Designing a minibinder for a Streptomyces DUF6415 protein

The target is a DUF6415 family natural product biosynthesis protein from Streptomyces.

Target sequence: MHHPTEPFRAGEVELAALIAEATAAGRSLPPQRRLEQLDQRLRVELQRLAAIVQAHADGMNRGGRDWYCRDWALGATRNALRDPLATSVIPAAAHVAELGRLLGQLTGYVGKER

Starting minibinder, 71 residues: SDEDEVLRFLKERIEEAKDLLERYQADGFLSEEDLKALLKKLKRDKRRLREFKRFFGKDDEEDEEEEEERQ

Modelled complex:
């Protein structure tokens, strides 16, 4: 249960909305222009959260279960960020959905690391 | 659990890729290049799922996969 204020609650709502729209992209198939906009926003947020999660993982026991789950997500994020957005809608939508799911996963790790 | 969330992530990605291929491959909406790219990603995700299961000792799930491959 969070204790919202206007700036804090607005930021959480905006991130949750981005995750939800991106994750649904493989089903909704938005136009390429919208996929490009989502892609740009997703990459910014993924880079920011990956740095936070990486710092937390660096303080964990390397090779442990909690470390491995975070290292796995960080690696999957790094791999997904290396690929440019596809120029056709169906593979681009699949990629945006992947980025959305990764952002959701990293957001969950950040929330657990208080 | 964190491991359950990774499994969910991979399973959902795999099912979504299968749905896209099923819906759009038969009608010719996917170019040959796009089809190959989606199939390559799908195979990679299936491999990632198997590797993740092995690390966390999900042997009963591996037994199910071996049975499917046998068929």
């Amino acid at each position: 249960m969070h204790h919202p204020t206007e700036p804090f609650r607005a930021g959480e709502v905006e991130l949750a909305a981005l995750i939800a729209e991106a994750t649904a992209a493989g089903r909704s198939l938005p136009p390429q222009r919208r996929l490009e906009q989502l892609d740009q926003r997703l990459r910014v947020e993924l880079q920011r959260l990956a740095a936070i999660v990486q710092a937390h993982a660096d303080g964990m026991n390397r090779g442990g279960r909690d470390w491995y789950c975070r290292d796995w997500a960080l690696g999957a994020t790094r791999n997904a960020l290396r690929d440019p957005l596809a120029t056709s809608v169906i593979p681009a939508a699949a990629h945006v959905a992947e980025l959305g799911r990764l952002l959701g996963q990293l957001t969950g790790y950040v929330g657990k690391e208080r | 659990s964190d491991e359950d969330e990774v499994l969910r992530f991979l399973k959902e990605r795999i099912e979504e890729a299968k749905d896209l291929l099923e819906r759009y491959q038969a009608d010719g909406f996917l170019s040959e290049e796009d089809l190959k790219a989606l199939l390559k990603k799908l195979k990679r995700d299936k491999r990632r799922l198997r590797e993740f299961k092995r690390f966390f000792g999900k042997d009963d799930e591996e037994d199910e996969e071996e049975e499917e491959e046998r068929q």

Every structure and outcome described here is computed; none is measured.

Step 1. The binder receives Arg13Leu + Arg23Lys in helix 1. Arg13 forms a salt bridge with target Glu98, while Arg23 has no lasting contact. The variant is predicted to bind better and becomes the best design so far. Leu13 still rests against Glu98 and Lys23 stays uninvolved, suggesting that nonpolar packing serves position 13 better than an ion pair, although neither mutation is tested alone.

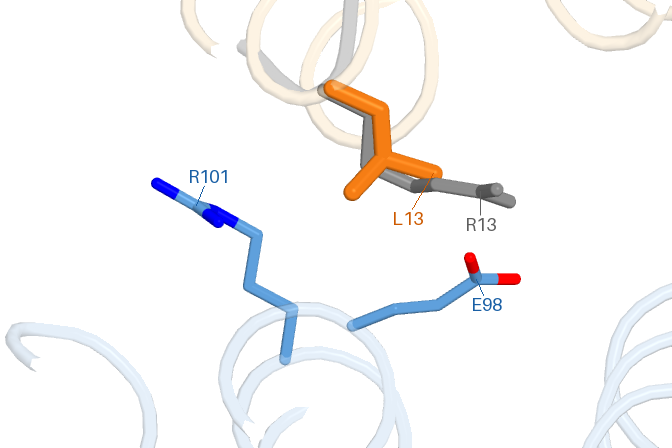
Arg13Leu beside target Glu98 and Arg101, with the old side chain gray, the new one orange and target residues blue. Throughout, dashed lines are the polar contacts of just the one model drawn; the text goes by what most predictions agree on, which may be fewer bonds.

Step 2. Leu30Val + Asp34Ser shortens a loop residue touching target Ile90 and a helix 2 residue that hydrogen-bonds to target Ser88 and meets Pro91. Relative to the best design so far, predicted affinity is about unchanged, and the pair is not kept. The smaller side chains preserve these contacts, which probably explains the tolerance.

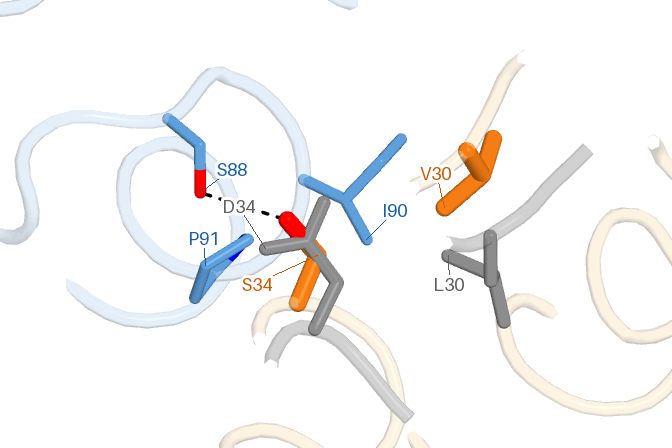
Leu30Val + Asp34Ser near target Ser88, Ile90 and Pro91.

Step 3. Asp2Leu + Val6Ile + Arg48Trp alters both helices. Asp2 forms salt bridges with target Arg70 and Lys112 and touches Cys69 and Tyr109; Val6 meets target Trp72; Arg48 pairs with target Glu98. The combination likely disfavors complex formation strongly and is dropped. No reliable bound arrangement emerges, so the removal of charged partners is only a plausible cause.

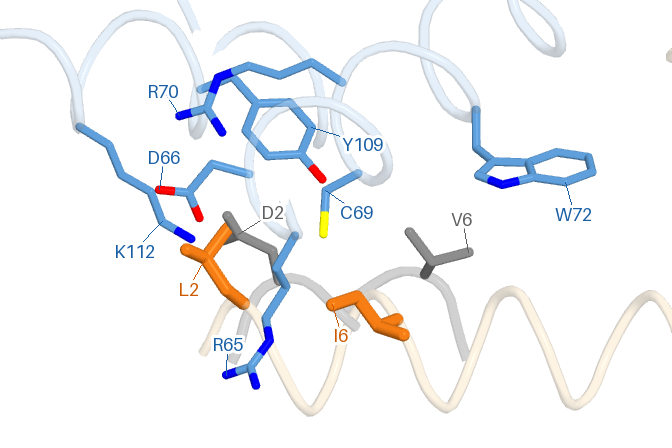
Asp2Leu + Val6Ile with target Cys69, Arg70, Trp72, Tyr109 and Lys112.

Step 4. Asp2Ser + Phe9Tyr + Leu13Ala changes the same aspartate, a ring lying against target Trp72, Arg101 and Leu102, and the leucine on target Glu98. This variant is expected to bind about as well and is not adopted. Ser2 hydrogen-bonds to target Lys112, and Tyr9 keeps its packing while adding a hydrogen bond to Glu98. These bonds may offset the reduced contact of Ala13 and the salt bridges lost at binder positions 2, 12 and 41.

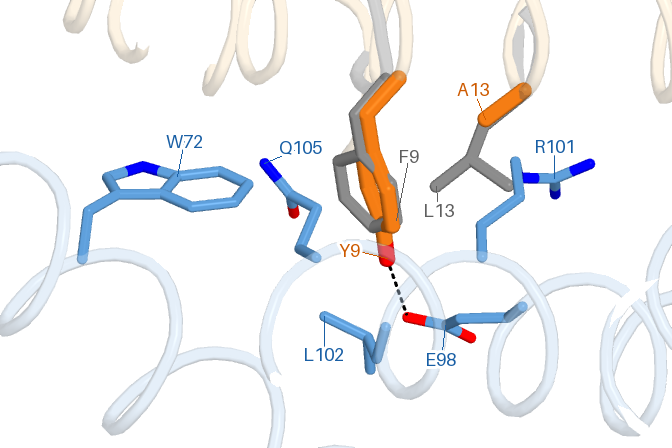
Phe9Tyr + Leu13Ala among target Trp72, Glu98, Arg101, Leu102 and Gln105.

Step 5. Phe29Ile + Asp63Glu replaces two loop residues without persistent target contacts. Computed affinity stays near that of the best design so far, which is retained. Ile29 only grazes target Ile90 and Glu63 finds no partner, so both positions appear peripheral.

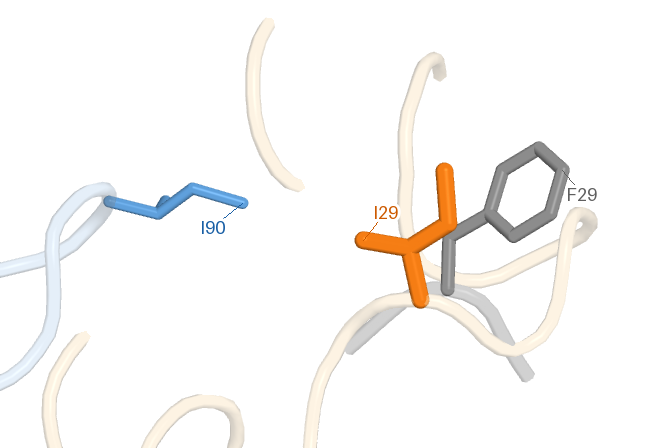
Phe29Ile near target Ile90.

Step 6. Leu10Trp + Glu16Gln enlarges a residue resting on target Trp72 and neutralizes one paired with target Arg101. The pair is predicted to disfavor the complex heavily and is discarded. Trp10 touches target Trp72 and Ala76, Gln16 hydrogen-bonds to the backbone of target Thr23, and binder Phe9 loses Trp72. The bulky indole may disturb the seating of helix 1, though its effect is not isolated.

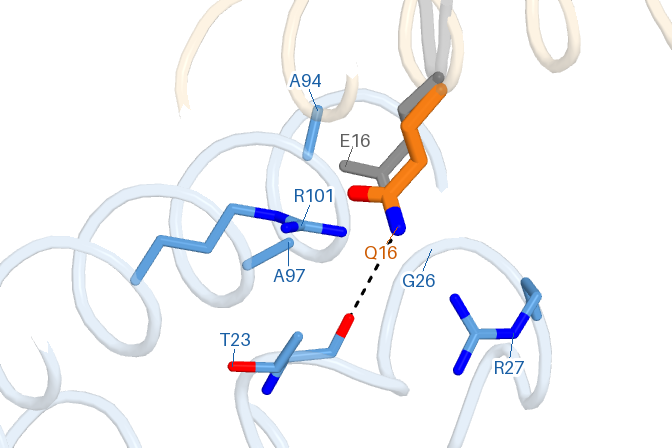
Glu16Gln with target Thr23, Gly26 and Arg101.

Step 7. Glu16Leu + Phe56Trp replaces that same partner of target Arg101 and a helix 2 ring lying against target Arg65, Tyr68 and Cys69. Modelled binding is much the same, and neither mutation is kept. Leu16 meets target Gly26, while Trp56 retains Arg65 and Tyr68. The salt bridge at position 16 seems dispensable, which points toward Trp10 as the problem in step 6.

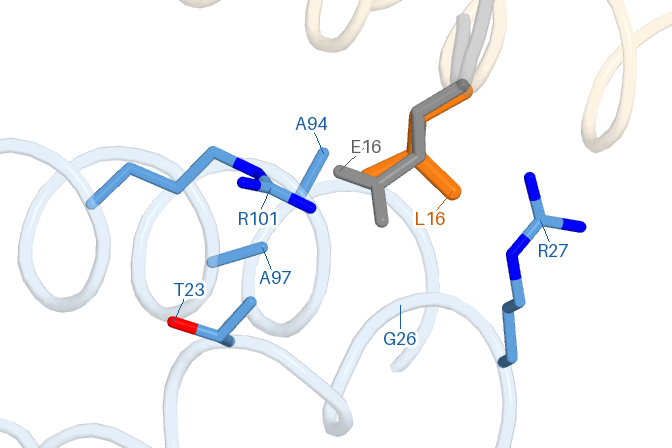
Glu16Leu with target Gly26, Arg101 and their neighbors.

Step 8. Glu12Asp + Leu13Phe shortens a residue salt-bridged to target Arg101 and enlarges the one on target Glu98. Against the best design so far, predicted affinity falls sharply, and the pair is rejected. Asp12 keeps the bridge and Phe13 touches both Glu98 and Arg101, but binder Leu20 trades target Ile90 for Gly26. The ring may displace the helix, even though the local contacts look intact.

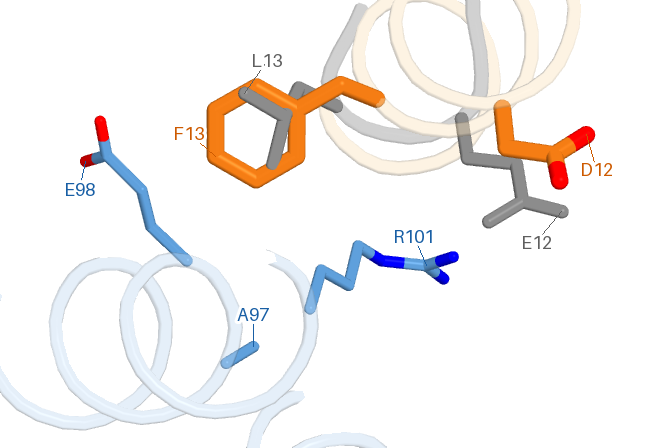
Glu12Asp + Leu13Phe beside target Ala97, Glu98 and Arg101.

Step 9. Asp2Ala + Leu20Arg + Phe55Trp changes the partner of target Arg70 and Lys112, a leucine on target Ile90 and a ring on target Tyr68. Complex formation is likely much less favorable, and the set is dropped. Ala2 keeps only target Cys69, Arg20 meets target Gly26 instead of Ile90, and Trp55 stays on Tyr68. Lost salt bridges and lost hydrophobic packing could both contribute.

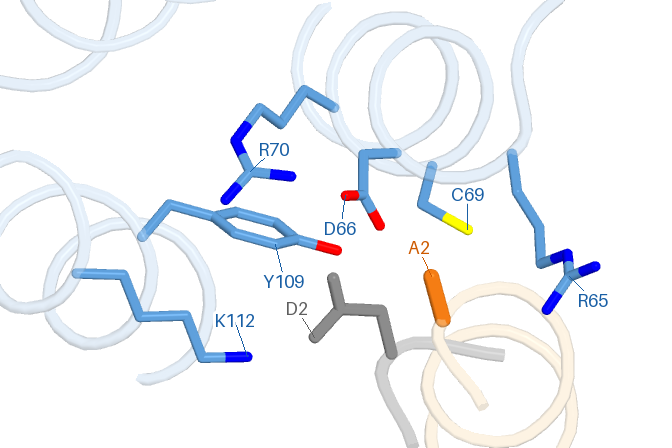
Asp2Ala with target Cys69, Arg70, Tyr109 and Lys112.

Step 10. In Tyr24Trp + Lys41Tyr, the original tyrosine covers target Leu29 and Ile90, and the lysine touches target Ala94 and pairs with Glu98. The variant is predicted to bind far worse and is set aside. Both new rings keep the packing partners, but Tyr41 cannot form the salt bridge. Since step 4 tolerates losing that bridge, added bulk at either position may also matter.

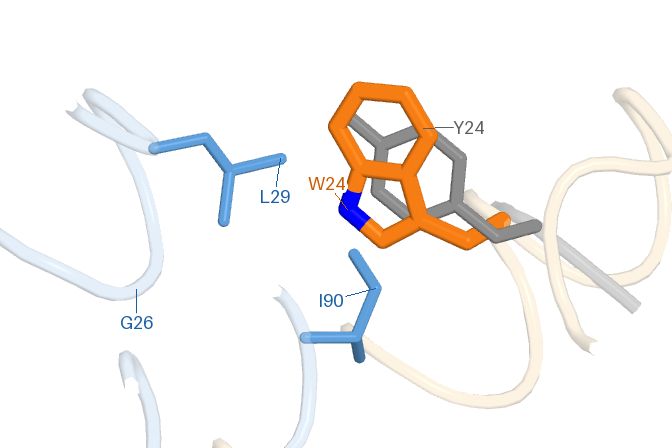
Tyr24Trp beside target Gly26, Leu29 and Ile90.

Step 11. Lys41Arg + Phe55Leu + Phe56Met changes the lysine paired with target Glu98 and both helix 2 rings on target Tyr68. Compared with the best design so far, computed affinity rises, and all three mutations are carried forward. Arg41 retains target Ala94 and Glu98, Leu55 and Met56 retain Tyr68, and Met56 adds a backbone hydrogen bond with target Arg65. Flexible side chains may fit this patch better than rings, but the gain belongs to the set.

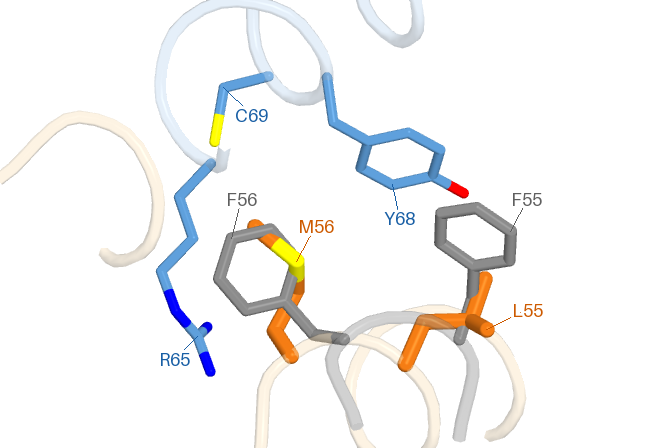
Phe55Leu + Phe56Met with target Arg65, Tyr68 and Cys69.

Step 12. Glu5Asn + Leu10Ala + Leu13Phe alters a residue skimming target Gln105 and the leucines on target Trp72 and Glu98. Together they likely hinder complex formation severely and are not kept. Ala10 still reaches Trp72, and Phe13 spreads across target Trp72, Glu98, Arg101 and Leu102, while binder Phe9 loses its packing there. The new ring apparently competes with Phe9 for one site.

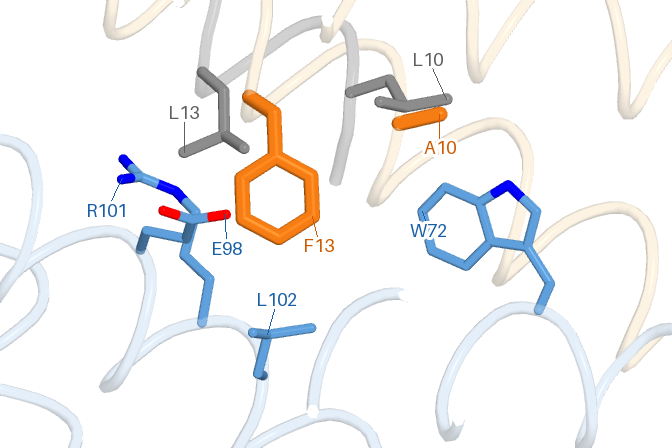
Leu10Ala + Leu13Phe among target Trp72, Glu98, Arg101 and Leu102.

Step 13. Glu12Thr + Glu16Ile + Leu55Met replaces both glutamates paired with target Arg101 and the leucine on target Tyr68. The variant is expected to bind about equally well, so the best design so far stands. Thr12 still leans on Arg101, Ile16 makes only glancing contacts, and Met55 holds Tyr68. The salt bridges to Arg101 seem to add little, perhaps because water competes for these charges.

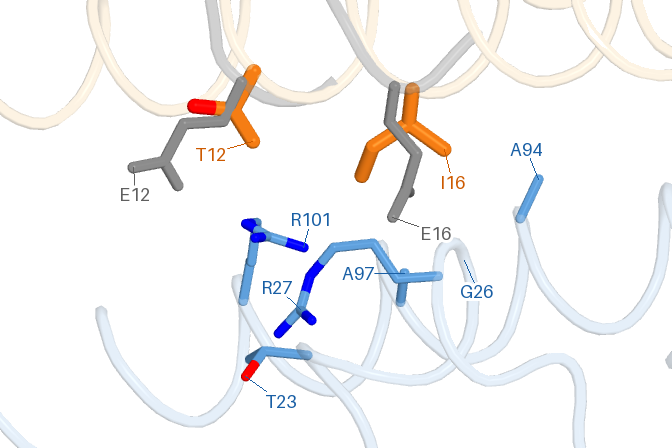
Glu12Thr + Glu16Ile near target Gly26, Ala97 and Arg101.

Step 14. Asp2Tyr + Glu5Ala + Leu13Arg changes the partner of target Arg70 and Lys112, the glutamate near target Gln105 and the leucine on target Glu98. Predicted affinity drops far below that of the best design so far, and the set is discarded. Tyr2 packs without salt bridges, and Ala5 makes a backbone hydrogen bond with Gln105. Arg13 pairs with Glu98 again as binder Arg48 loses it. Rivalry between the arginines may compound the loss at position 2.

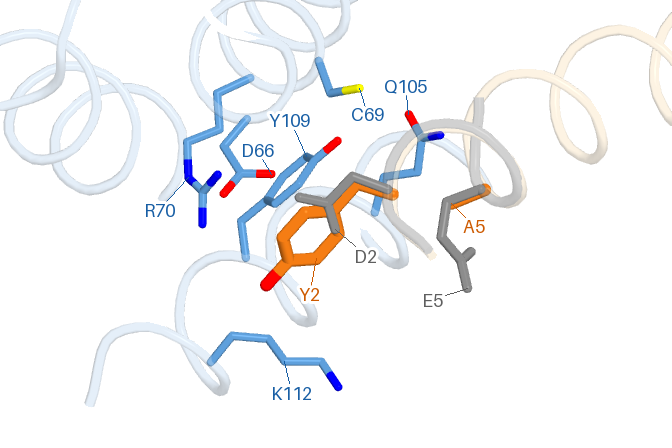
Asp2Tyr + Glu5Ala with target Cys69, Arg70, Gln105, Tyr109 and Lys112.

Step 15. Leu10Phe + Arg41Phe + Arg48Gln replaces a leucine on target Trp72 and two arginines paired with target Glu98, of which Arg48 also lies against Trp72. The combination likely disfavors the complex greatly and is dropped. Phe10 keeps Trp72, Phe41 meets target Ala94 and His95, and Gln48 only brushes the surface. Losing both bridges to Glu98 is a reasonable explanation, though bulk at position 10 may contribute.

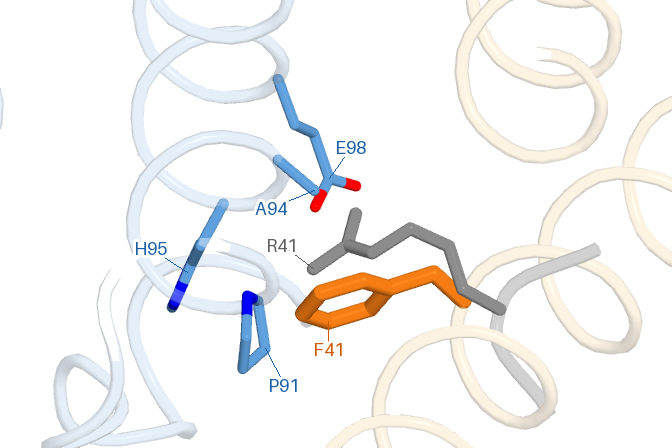
Arg41Phe beside target Pro91, Ala94, His95 and Glu98.

Step 16. Glu12Gly + Leu30Val + Arg48His changes the residues touching, respectively, target Arg101, Ile90, and both Trp72 and Glu98. Modelled binding is much weaker, and the variant is rejected. His48 keeps Trp72 without the salt bridge, Gly12 scarcely reaches Arg101, Val30 loses steady contact, and binder Phe9 leaves Trp72. The missing charge at position 48 and glycine's tendency to loosen helices may both be responsible.

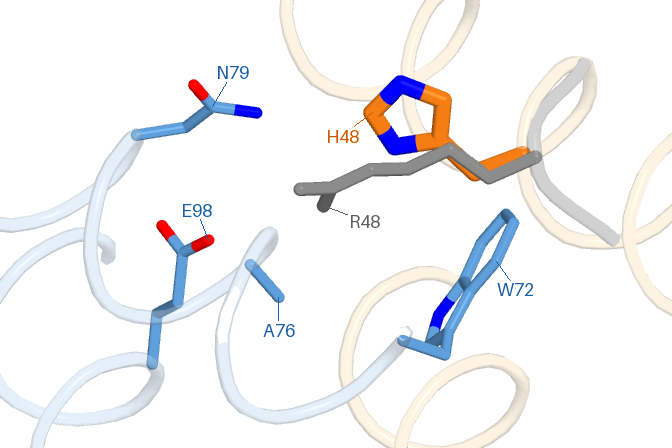
Arg48His with target Trp72, Ala76, Asn79 and Glu98.

Step 17. Phe29Ile + Asp63Glu recurs, now on the design from step 11, where neither loop residue steadily touches the target. Predicted affinity remains near baseline, and the pair is not adopted. Ile29 again just brushes target Ile90 and Glu63 stays free, consistent with minor roles for both.

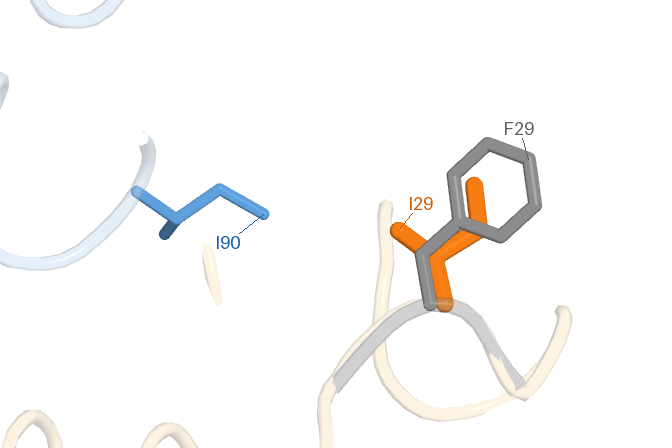
Phe29Ile alongside target Ile90.

The best design overall comes from step 11. It carries Arg13Leu + Arg23Lys + Lys41Arg + Phe55Leu + Phe56Met and is predicted to bind far better than the start, with a confidently modelled interface.

Final sequence: SDEDEVLRFLKELIEEAKDLLEKYQADGFLSEEDLKALLKRLKRDKRRLREFKRLMGKDDEEDEEEEEERQ

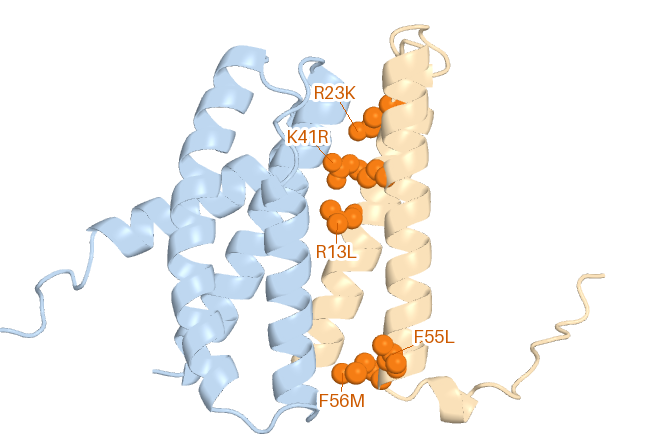
The final complex, with the target pale blue, the binder pale orange and side chains that differ from the start as orange spheres.

The predictions favor a hydrophobic face on helix 1, with binder Val6, Phe9 and Leu10 around target Trp72 and Leu13 against target Glu98. Binder Leu20, Tyr24, Leu30 and Leu38 cover target Ile90, while flexible nonpolar residues at binder positions 55 and 56 suit target Tyr68. The favored charges are arginines at binder positions 41, 44 and 48 around target Glu98, and binder Asp2 facing target Arg70 and Lys112, where a hydrogen-bonding serine also appears acceptable. Salt bridges to target Arg101 seem optional.

Because mutations always come in groups, the cautions are inferences. The predictions argue against nonpolar or aromatic residues at binder position 2, resizing Leu10, phenylalanine or arginine at 13, an aromatic ring at 41, and replacing Arg48.